# Mutating a minibinder against a Yersinia antirestriction protein

The target was an antirestriction protein from Yersinia enterocolitica, possibly a single domain of it.

Target sequence: MFTQSNPPALESREAGEVIKATELKGMQGIDMYITLFGDDYLAGVELLERQLRKMSRQDEFLADWRAVWLSNDTGYFAPDVERITLSCPDNYFEGELSGNAAGIVLTLFVLNHLMWIASARKNTFAVWALTRRWDALKDYAETLDEAALIFRAID

Starting binder, 63 residues: MPASARQLRFLKEVRDEADSGRVRFSPLLIWVLLKIFEAIRNGASEEEFDRLLARYNEIKARR

A model of the two together, with the target as the first chain:
């Protein structure tokens, strides 16, 4: 008895490319706020804290943030907790996530908000760069055990 | 508008402290630090730098 569900093999080079995650420490982690969020990075930092408080429903919560850079030239910031419950009523989502998965959700919301800010400023390069990083972060999220929860949280 | 010698010394000290782990960079401290980075890049006056630095040192002194 067996089950076979693998799709046909693709040409080399397309198969199995693994997105590598590297936690950045020290100054590299601090610099990542600028690299990931671009021109409006001060707004990005503020939005990240605000998004966490909003979705965790904890108005006074201040996380220590882990900085994670991805080999497909994007990244995310994750609260340094093992588990956290996030709520997004607009998406009919309430669920418990690892701190890592929660960080991906929070960062996706912030990147999307920064696209809005960049668009309002008519900064087309920033819109392009933020959209690319947002898409690339979703590509990484698809590879994770918590993918279904992540994608439900972001709609 | 090049960074002053004082500003360059501050940047080096921050890098050394961050990389050594001697200072814990809370979220609030990081935010003020990034405001200082922006001010330096934009050629802020020494008065503006001093105000931001005072805020940075106040927050850094918290436990």
């Amino acid at each position: 008895m067996f089950t076979q569900s693998n799709p046909p093999a693709l040409e080399s080079r397309e198969a199995g490319e693994v997105i590598k995650a590297t936690e950045l420490k020290g100054m590299q982690g601090i610099d990542m706020y600028i690299t990931l969020f671009g021109d409006d990075y001060l707004a990005g930092v503020e939005l990240l804290e605000r998004q966490l408080r909003k979705m965790s429903r904890q108005d006074e919560f201040l996380a220590d943030w882990r900085a994670v850079w991805l080999s497909n030239d994007t990244g995310y910031f994750a609260p340094d907790v093992e588990r956290i419950t996030l709520s997004c009523p607009d998406n009919y989502f309430e669920g418990e996530l690892s701190g890592n998965a929660a960080g991906i959700v929070l960062t996706l919301f912030v990147l999307n908000h920064l696209m809005w800010i960049a668009s309002a400023r008519k900064n087309t390069f920033a819109v392009w760069a933020l959209t690319r990083r947002w898409d690339a972060l979703k590509d990484y999220a698809e590879t994770l055990d918590e993918a279904a929860l992540i994608f439900r949280a972001i709609d | 508008m090049p960074a002053s010698a004082r500003q360059l010394r501050f940047l080096k000290e921050v890098r050394d402290e961050a990389d050594s782990g001697r200072v814990r960079f809370s979220p609030l401290l990081i935010w003020v630090l990034l405001k200082i980075f922006e001010a330096i890049r934009n050629g802020a006056s020494e008065e503006e730098f001093d105000r931001l630095l005072a805020r940075y040192n106040e927050i850094k002194a918290r436990r």

The target's site was mostly helical, with nonpolar and aromatic residues (M27, I30, Y33, I34, Y41, L42, V45) alongside acidic D31 and E49, a loop carrying D64, and strand residue W65. The binder met it with its first two helices and the loop between them.

All structures and binding effects here were computed, not measured. Each mutant was built from, and compared with, the baseline: the best design up to that point.

## R15K, L33E and L34M

With R15→K, L33→E and L34→M, the binder was predicted to bind far less avidly. Binder R15 had rested on target M27, binder L33 on target I30, and binder L34 on target Y33, I34 and Y41. No reliable complex emerged. A charge beside nonpolar I30 could have been costly, but the mutations were not separated.

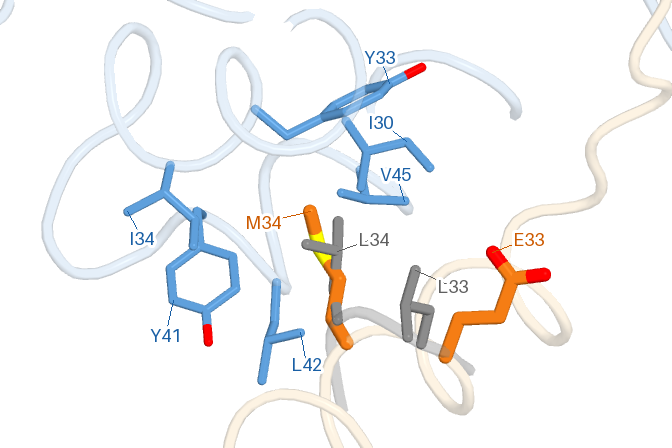
L33→E and L34→M near target I30, Y33, I34 and Y41, with old side chains gray, new ones orange and target residues blue. Here and below, any dashes link polar atoms that lie close in one sampled model; the description keeps to bonds found in a majority of the models.

## R24H, L34V and E38V

Combining R24→H, L34→V and E38→V gave a far lower predicted affinity. Binder R24 had formed a salt bridge with target D64, while binder E38 only grazed target Y41 and L42. The mutant could not be placed confidently, leaving the cause unresolved.

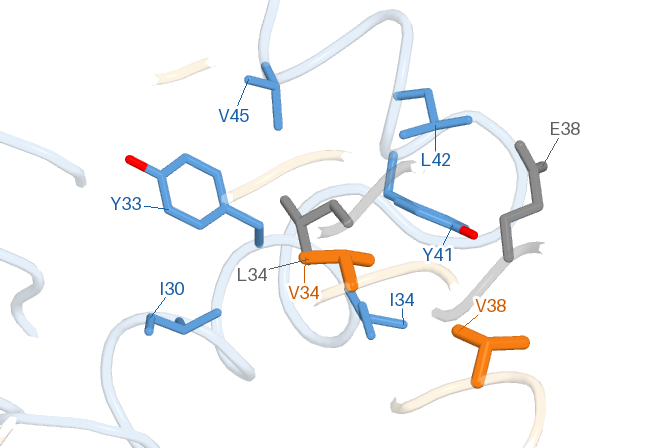
L34→V and E38→V near target I34, Y41 and L42.

## P27L

P27→L made a far better interface in the model. In the binder's second helix, proline had touched target E49, A63 and W65. Leucine kept E49 and W65 and reached Y33, V45 and L48, probably filling a hydrophobic patch beyond proline's compact ring. This mutant became the baseline.

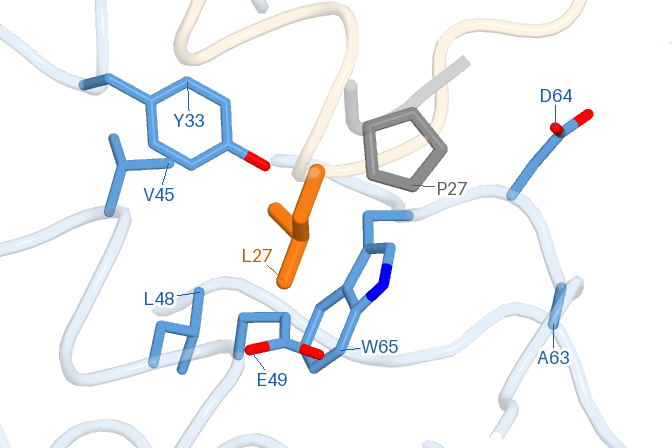
P27→L among target Y33, V45, L48, E49 and W65.

## R24K

With R24→K, predicted binding stayed about the same. The binder's lysine still lay against target D64 but lacked arginine's salt bridge, suggesting that this ion pair added little. The baseline kept arginine.

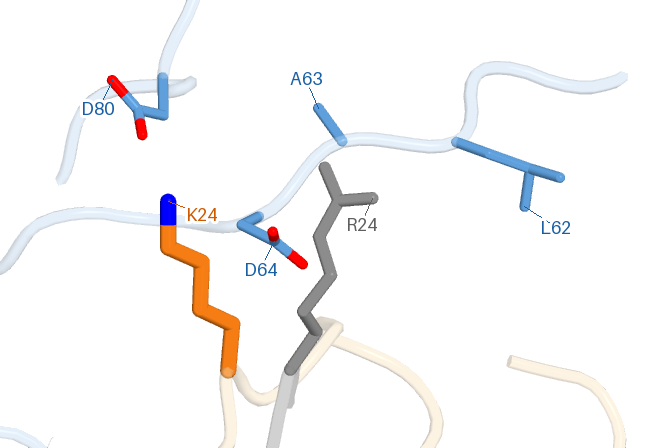
R24→K beside target L62, A63 and D64.

## A18H, W31L and L34S

The A18→H, W31→L and L34→S mutant had a far lower computed affinity. Binder A18 had sat against target G26. Binder W31 had covered target L42, V45 and E46 and hydrogen-bonded to L42's backbone, which leucine's side chain cannot do. No trustworthy pose was found; shrinking two hydrophobic residues may have contributed.

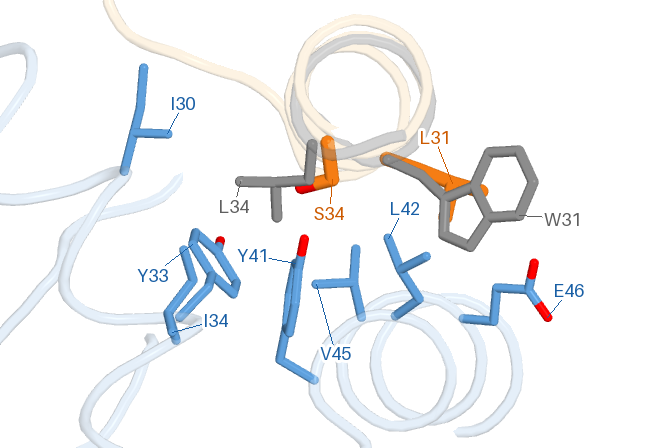
W31→L and L34→S near target Y41, L42, V45 and E46.

## E38V

The interface with E38→V was predicted to be worse. The binder's valine packed against target Y41, which glutamate had only brushed, but binder R41 lost its hydrogen bond to that tyrosine. Added nonpolar contact was evidently not enough here.

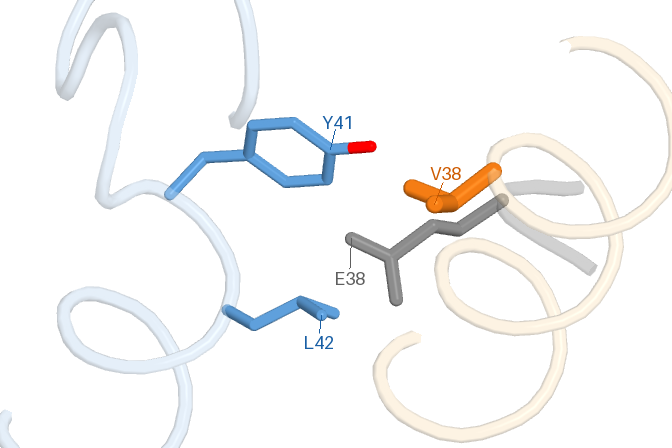
E38→V beside target Y41 and L42.

## L34I

With L34→I, the binder was expected to bind far less avidly. Its leucine had nestled against target Y33, I34 and Y41, whereas isoleucine gave no dependable pose. The two are isomers, so shape probably mattered: isoleucine branches closer to the backbone.

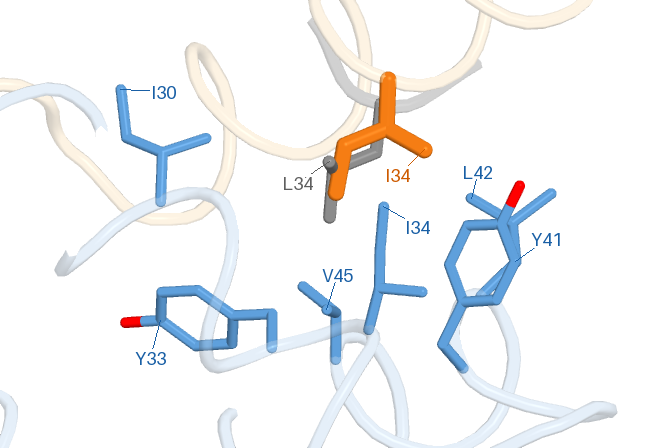
L34→I among target Y33, I34 and Y41.

## D19Y, L27A and L34V

Together, D19→Y, L27→A and L34→V sharply lowered the predicted affinity. Binder D19 had hydrogen-bonded to the backbone of target M27, and both leucines had lain on hydrophobic surface that smaller residues would cover less well. The complex was too uncertain to single out a cause.

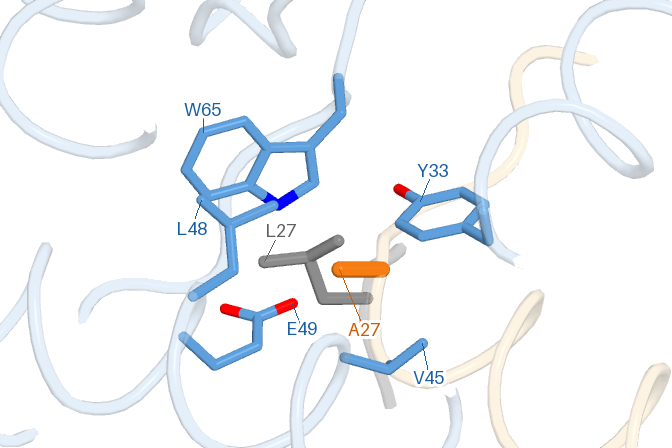
L27→A near target Y33, V45, L48 and W65.

## F37K

F37→K improved the modelled interface. The binder's phenylalanine had leaned on target M27; lysine instead formed a salt bridge with target D31. Binder A18 also picked up target M27, and binder I30 met target I30. A positive charge appeared to suit this acidic spot, and the mutation joined the baseline.

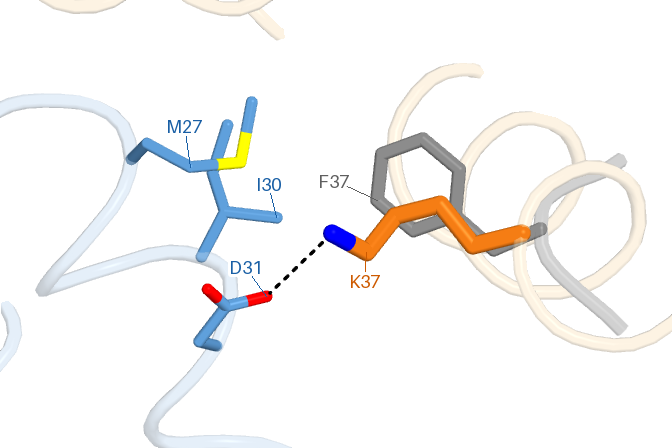
F37→K near target M27, I30 and D31.

## L34I with K37 present

On this baseline, L34→I was predicted to bind far less avidly. The binder's isoleucine kept target I34 and Y41 but exchanged target I30 for L42. That shift again suggested a pocket sensitive to branching.

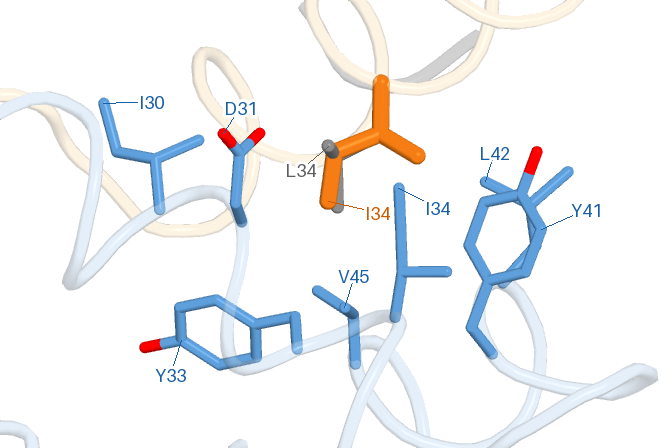
L34→I among target I30, I34, Y41 and L42.

## L34Y

The L34→Y mutant's computed affinity was far lower. The binder's tyrosine kept leucine's partners, added target Y33 and L42, and hydrogen-bonded to the backbone of target I30. Binder L33, however, lost contact with that residue. The larger ring may have disturbed the surrounding fit despite its extra contacts.

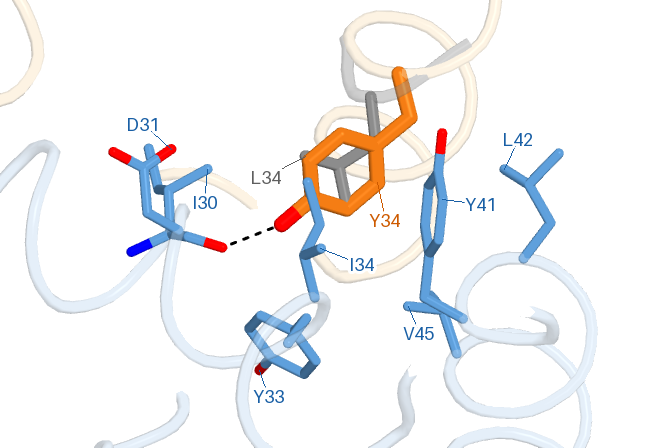
L34→Y among target I30, Y33, I34, Y41 and L42.

## F25S, L27E and L34G

The interface with F25→S, L27→E and L34→G was expected to be far worse. All three removed hydrophobic binder side chains, including F25, which had touched target I30. Position 27 also gained a negative charge where leucine had met target E49. With no credible pose, these remained only possible explanations.

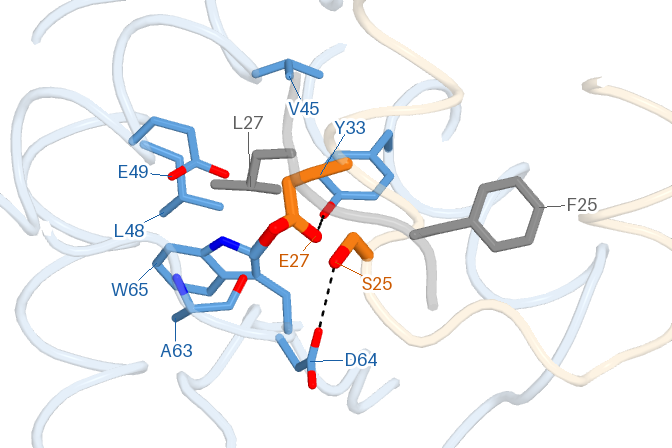
F25→S and L27→E near target V45, L48, E49 and W65.

## D19N, F25Y and L34M

With D19→N, F25→Y and L34→M, modelled binding was far weaker. Binder N19 and Y25 preserved their predecessors' contacts. Binder M34 traded target I34 for Y33, and binder I30 parted from target I30. This hinted at altered packing around position 34, although methionine was never tested alone.

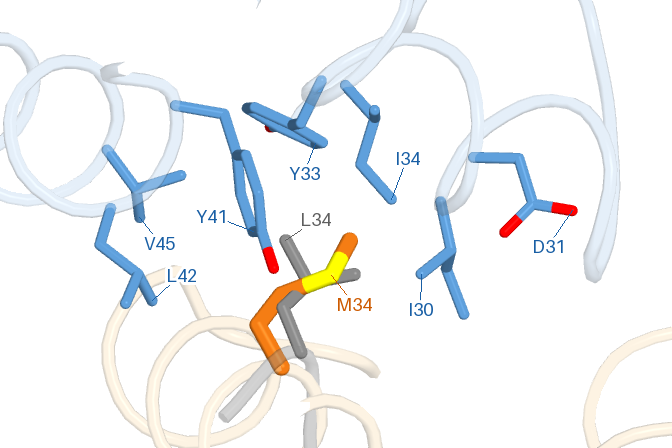
L34→M among target I30, Y33, I34 and Y41.

## R24K, F25W and R63Q

R24→K, F25→W and R63→Q raised the predicted affinity. Binder K24 gave up the salt bridge to target D64 but hydrogen-bonded to the backbone of target L62 and lay against A63 and D64. Binder W25 kept target I30, while its backbone formed hydrogen bonds with target D64 and W65. Binder S26 reached target L62, and binder position 63 had no lasting contact before or after.

A closer fit between the loops was a plausible explanation, but no single mutation could be credited. All three entered the baseline.

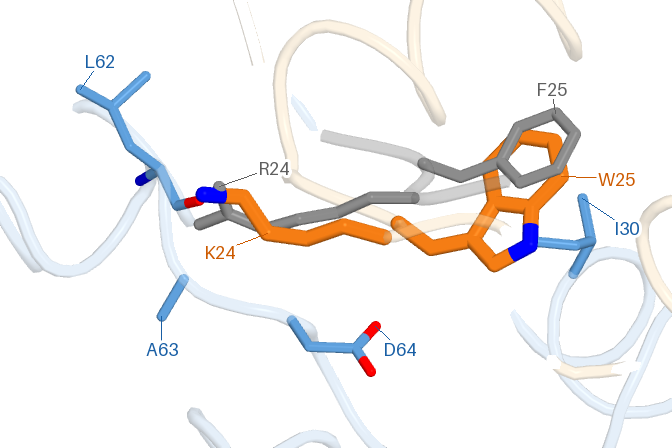
R24→K and F25→W near target I30, L62, A63 and D64.

## R41E

R41→E left the computed interface about as good. The binder's glutamate made no stable contact, losing arginine's hydrogen bond to target Y41, while binder K24 and W31 gained packing on target L62 and E46, respectively. The bond seemed dispensable, so its loss may not have explained the E38→V result. The baseline kept R41.

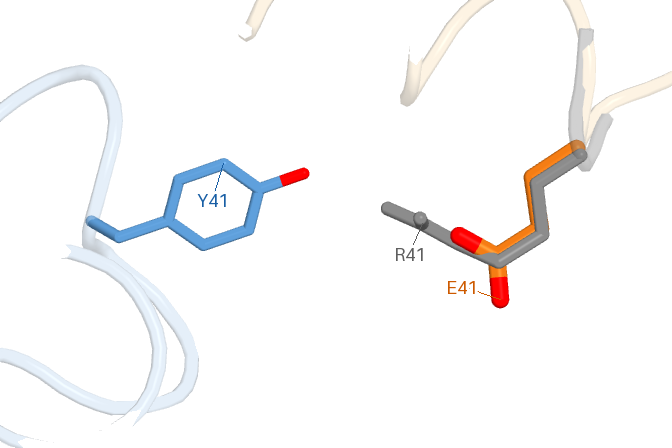
R41→E beside target Y41.

## K24N

With K24→N, the binder was expected to bind much as before. Its asparagine kept the hydrogen bond to target L62's backbone and added one to D64's, but lost contact with A63. A positive charge appeared unnecessary here, and the baseline was unchanged.

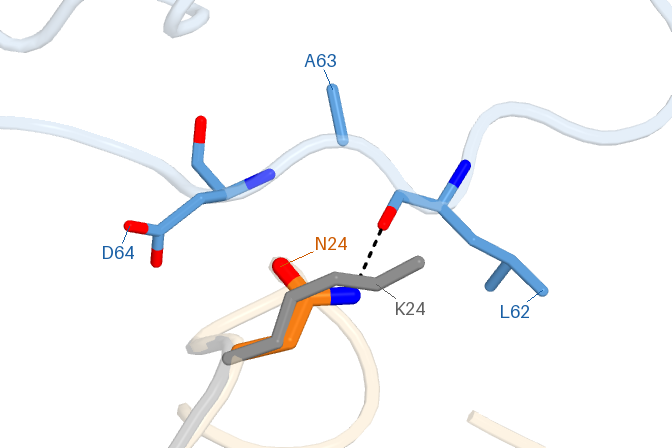
K24→N beside target L62, A63 and D64.

## S26I

The S26→I mutant's predicted affinity was far lower. The binder's serine had sat against target L62, just ahead of the second helix. Isoleucine yielded no reliable pose, perhaps because it crowded this junction or could not cap the helix as serine often does.

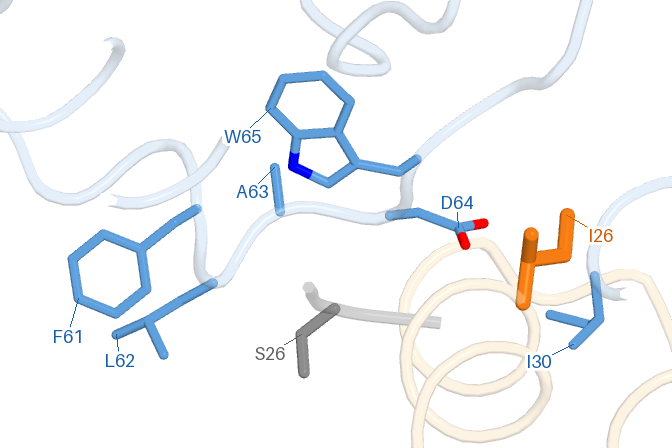
S26→I, laid onto the baseline's pose, near target F61, L62 and A63.

## S26Y, L34W and K37R

S26→Y, L34→W and K37→R were predicted to make the interface far worse. Large rings replaced binder S26, next to target L62, and binder L34, in its hydrophobic pocket. Arginine preserved the charge that had paired with target D31. Crowding was plausible, but no confident structure could confirm it.

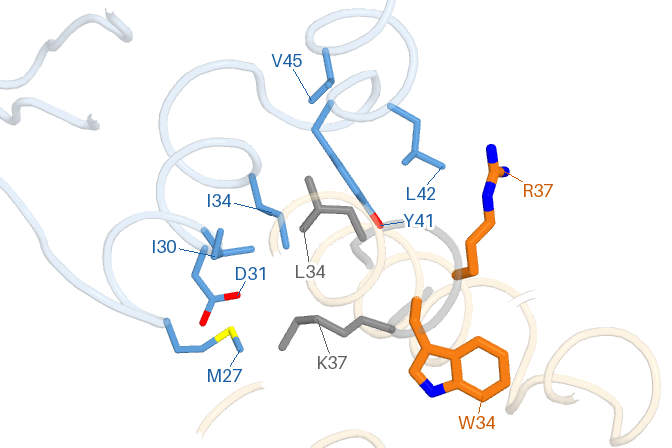
L34→W and K37→R, laid onto the baseline's pose, near target I30, D31, I34 and Y41.

## K24R, W25F and L28R

With K24→R, W25→F and L28→R, predicted binding was about unchanged. The binder's loop regained its salt bridge to target D64 but lost its hydrogen bonds to target L62, D64 and W65. Binder position 28 exchanged packing on target F61 for a salt bridge with target E49, close to like-charged target R53. Gains and losses may have cancelled, and the baseline stood.

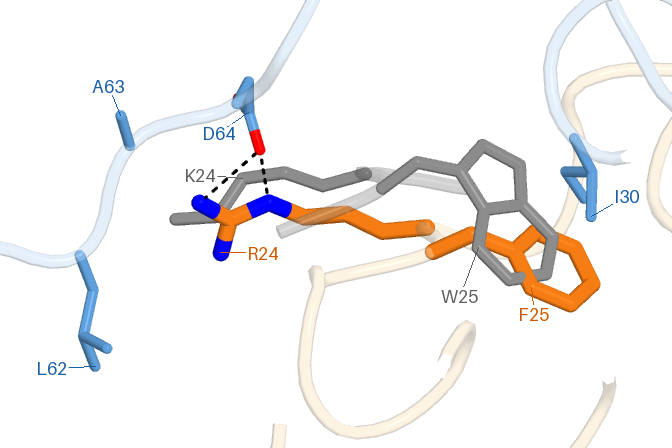
K24→R and W25→F near target I30, L62, A63 and D64.

## The resulting design

The best design carried R24→K, F25→W, P27→L, F37→K and R63→Q. Its modelled interface was confident, and it was predicted to bind far better than the starting binder.

Final sequence: MPASARQLRFLKEVRDEADSGRVKWSLLLIWVLLKIKEAIRNGASEEEFDRLLARYNEIKARQ

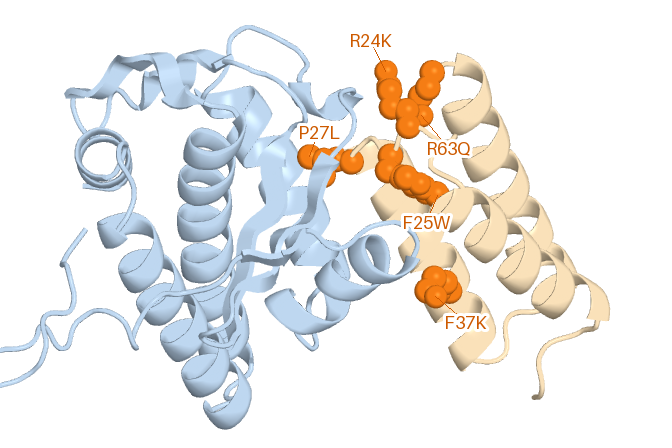
The final complex, with the target pale blue, the binder pale orange and the mutated side chains as orange spheres.

## What this target wants

The predictions favored a hydrophobic face on the binder's second helix. Leucine at binder position 27 brought the largest computed gain, finally resting on target L48, E49, F61 and W65. Leucine at binder position 34 fitted among target I30, Y33, I34 and Y41, and every mutant replacing it fared far worse in the models. Binder I30, W31 and L33 completed this face, though none was tested alone.

Around that core, the predictions favored lysine at binder position 37, opposite target D31, and a small serine at 26. Binder position 25 was aromatic in every baseline, while 24 accepted arginine, lysine or asparagine, and 41 tolerated charge reversal.

They argued against isoleucine or tyrosine at binder position 34, isoleucine at 26 and valine at 38. Matching the local shape and charge appeared to matter more than adding contacts.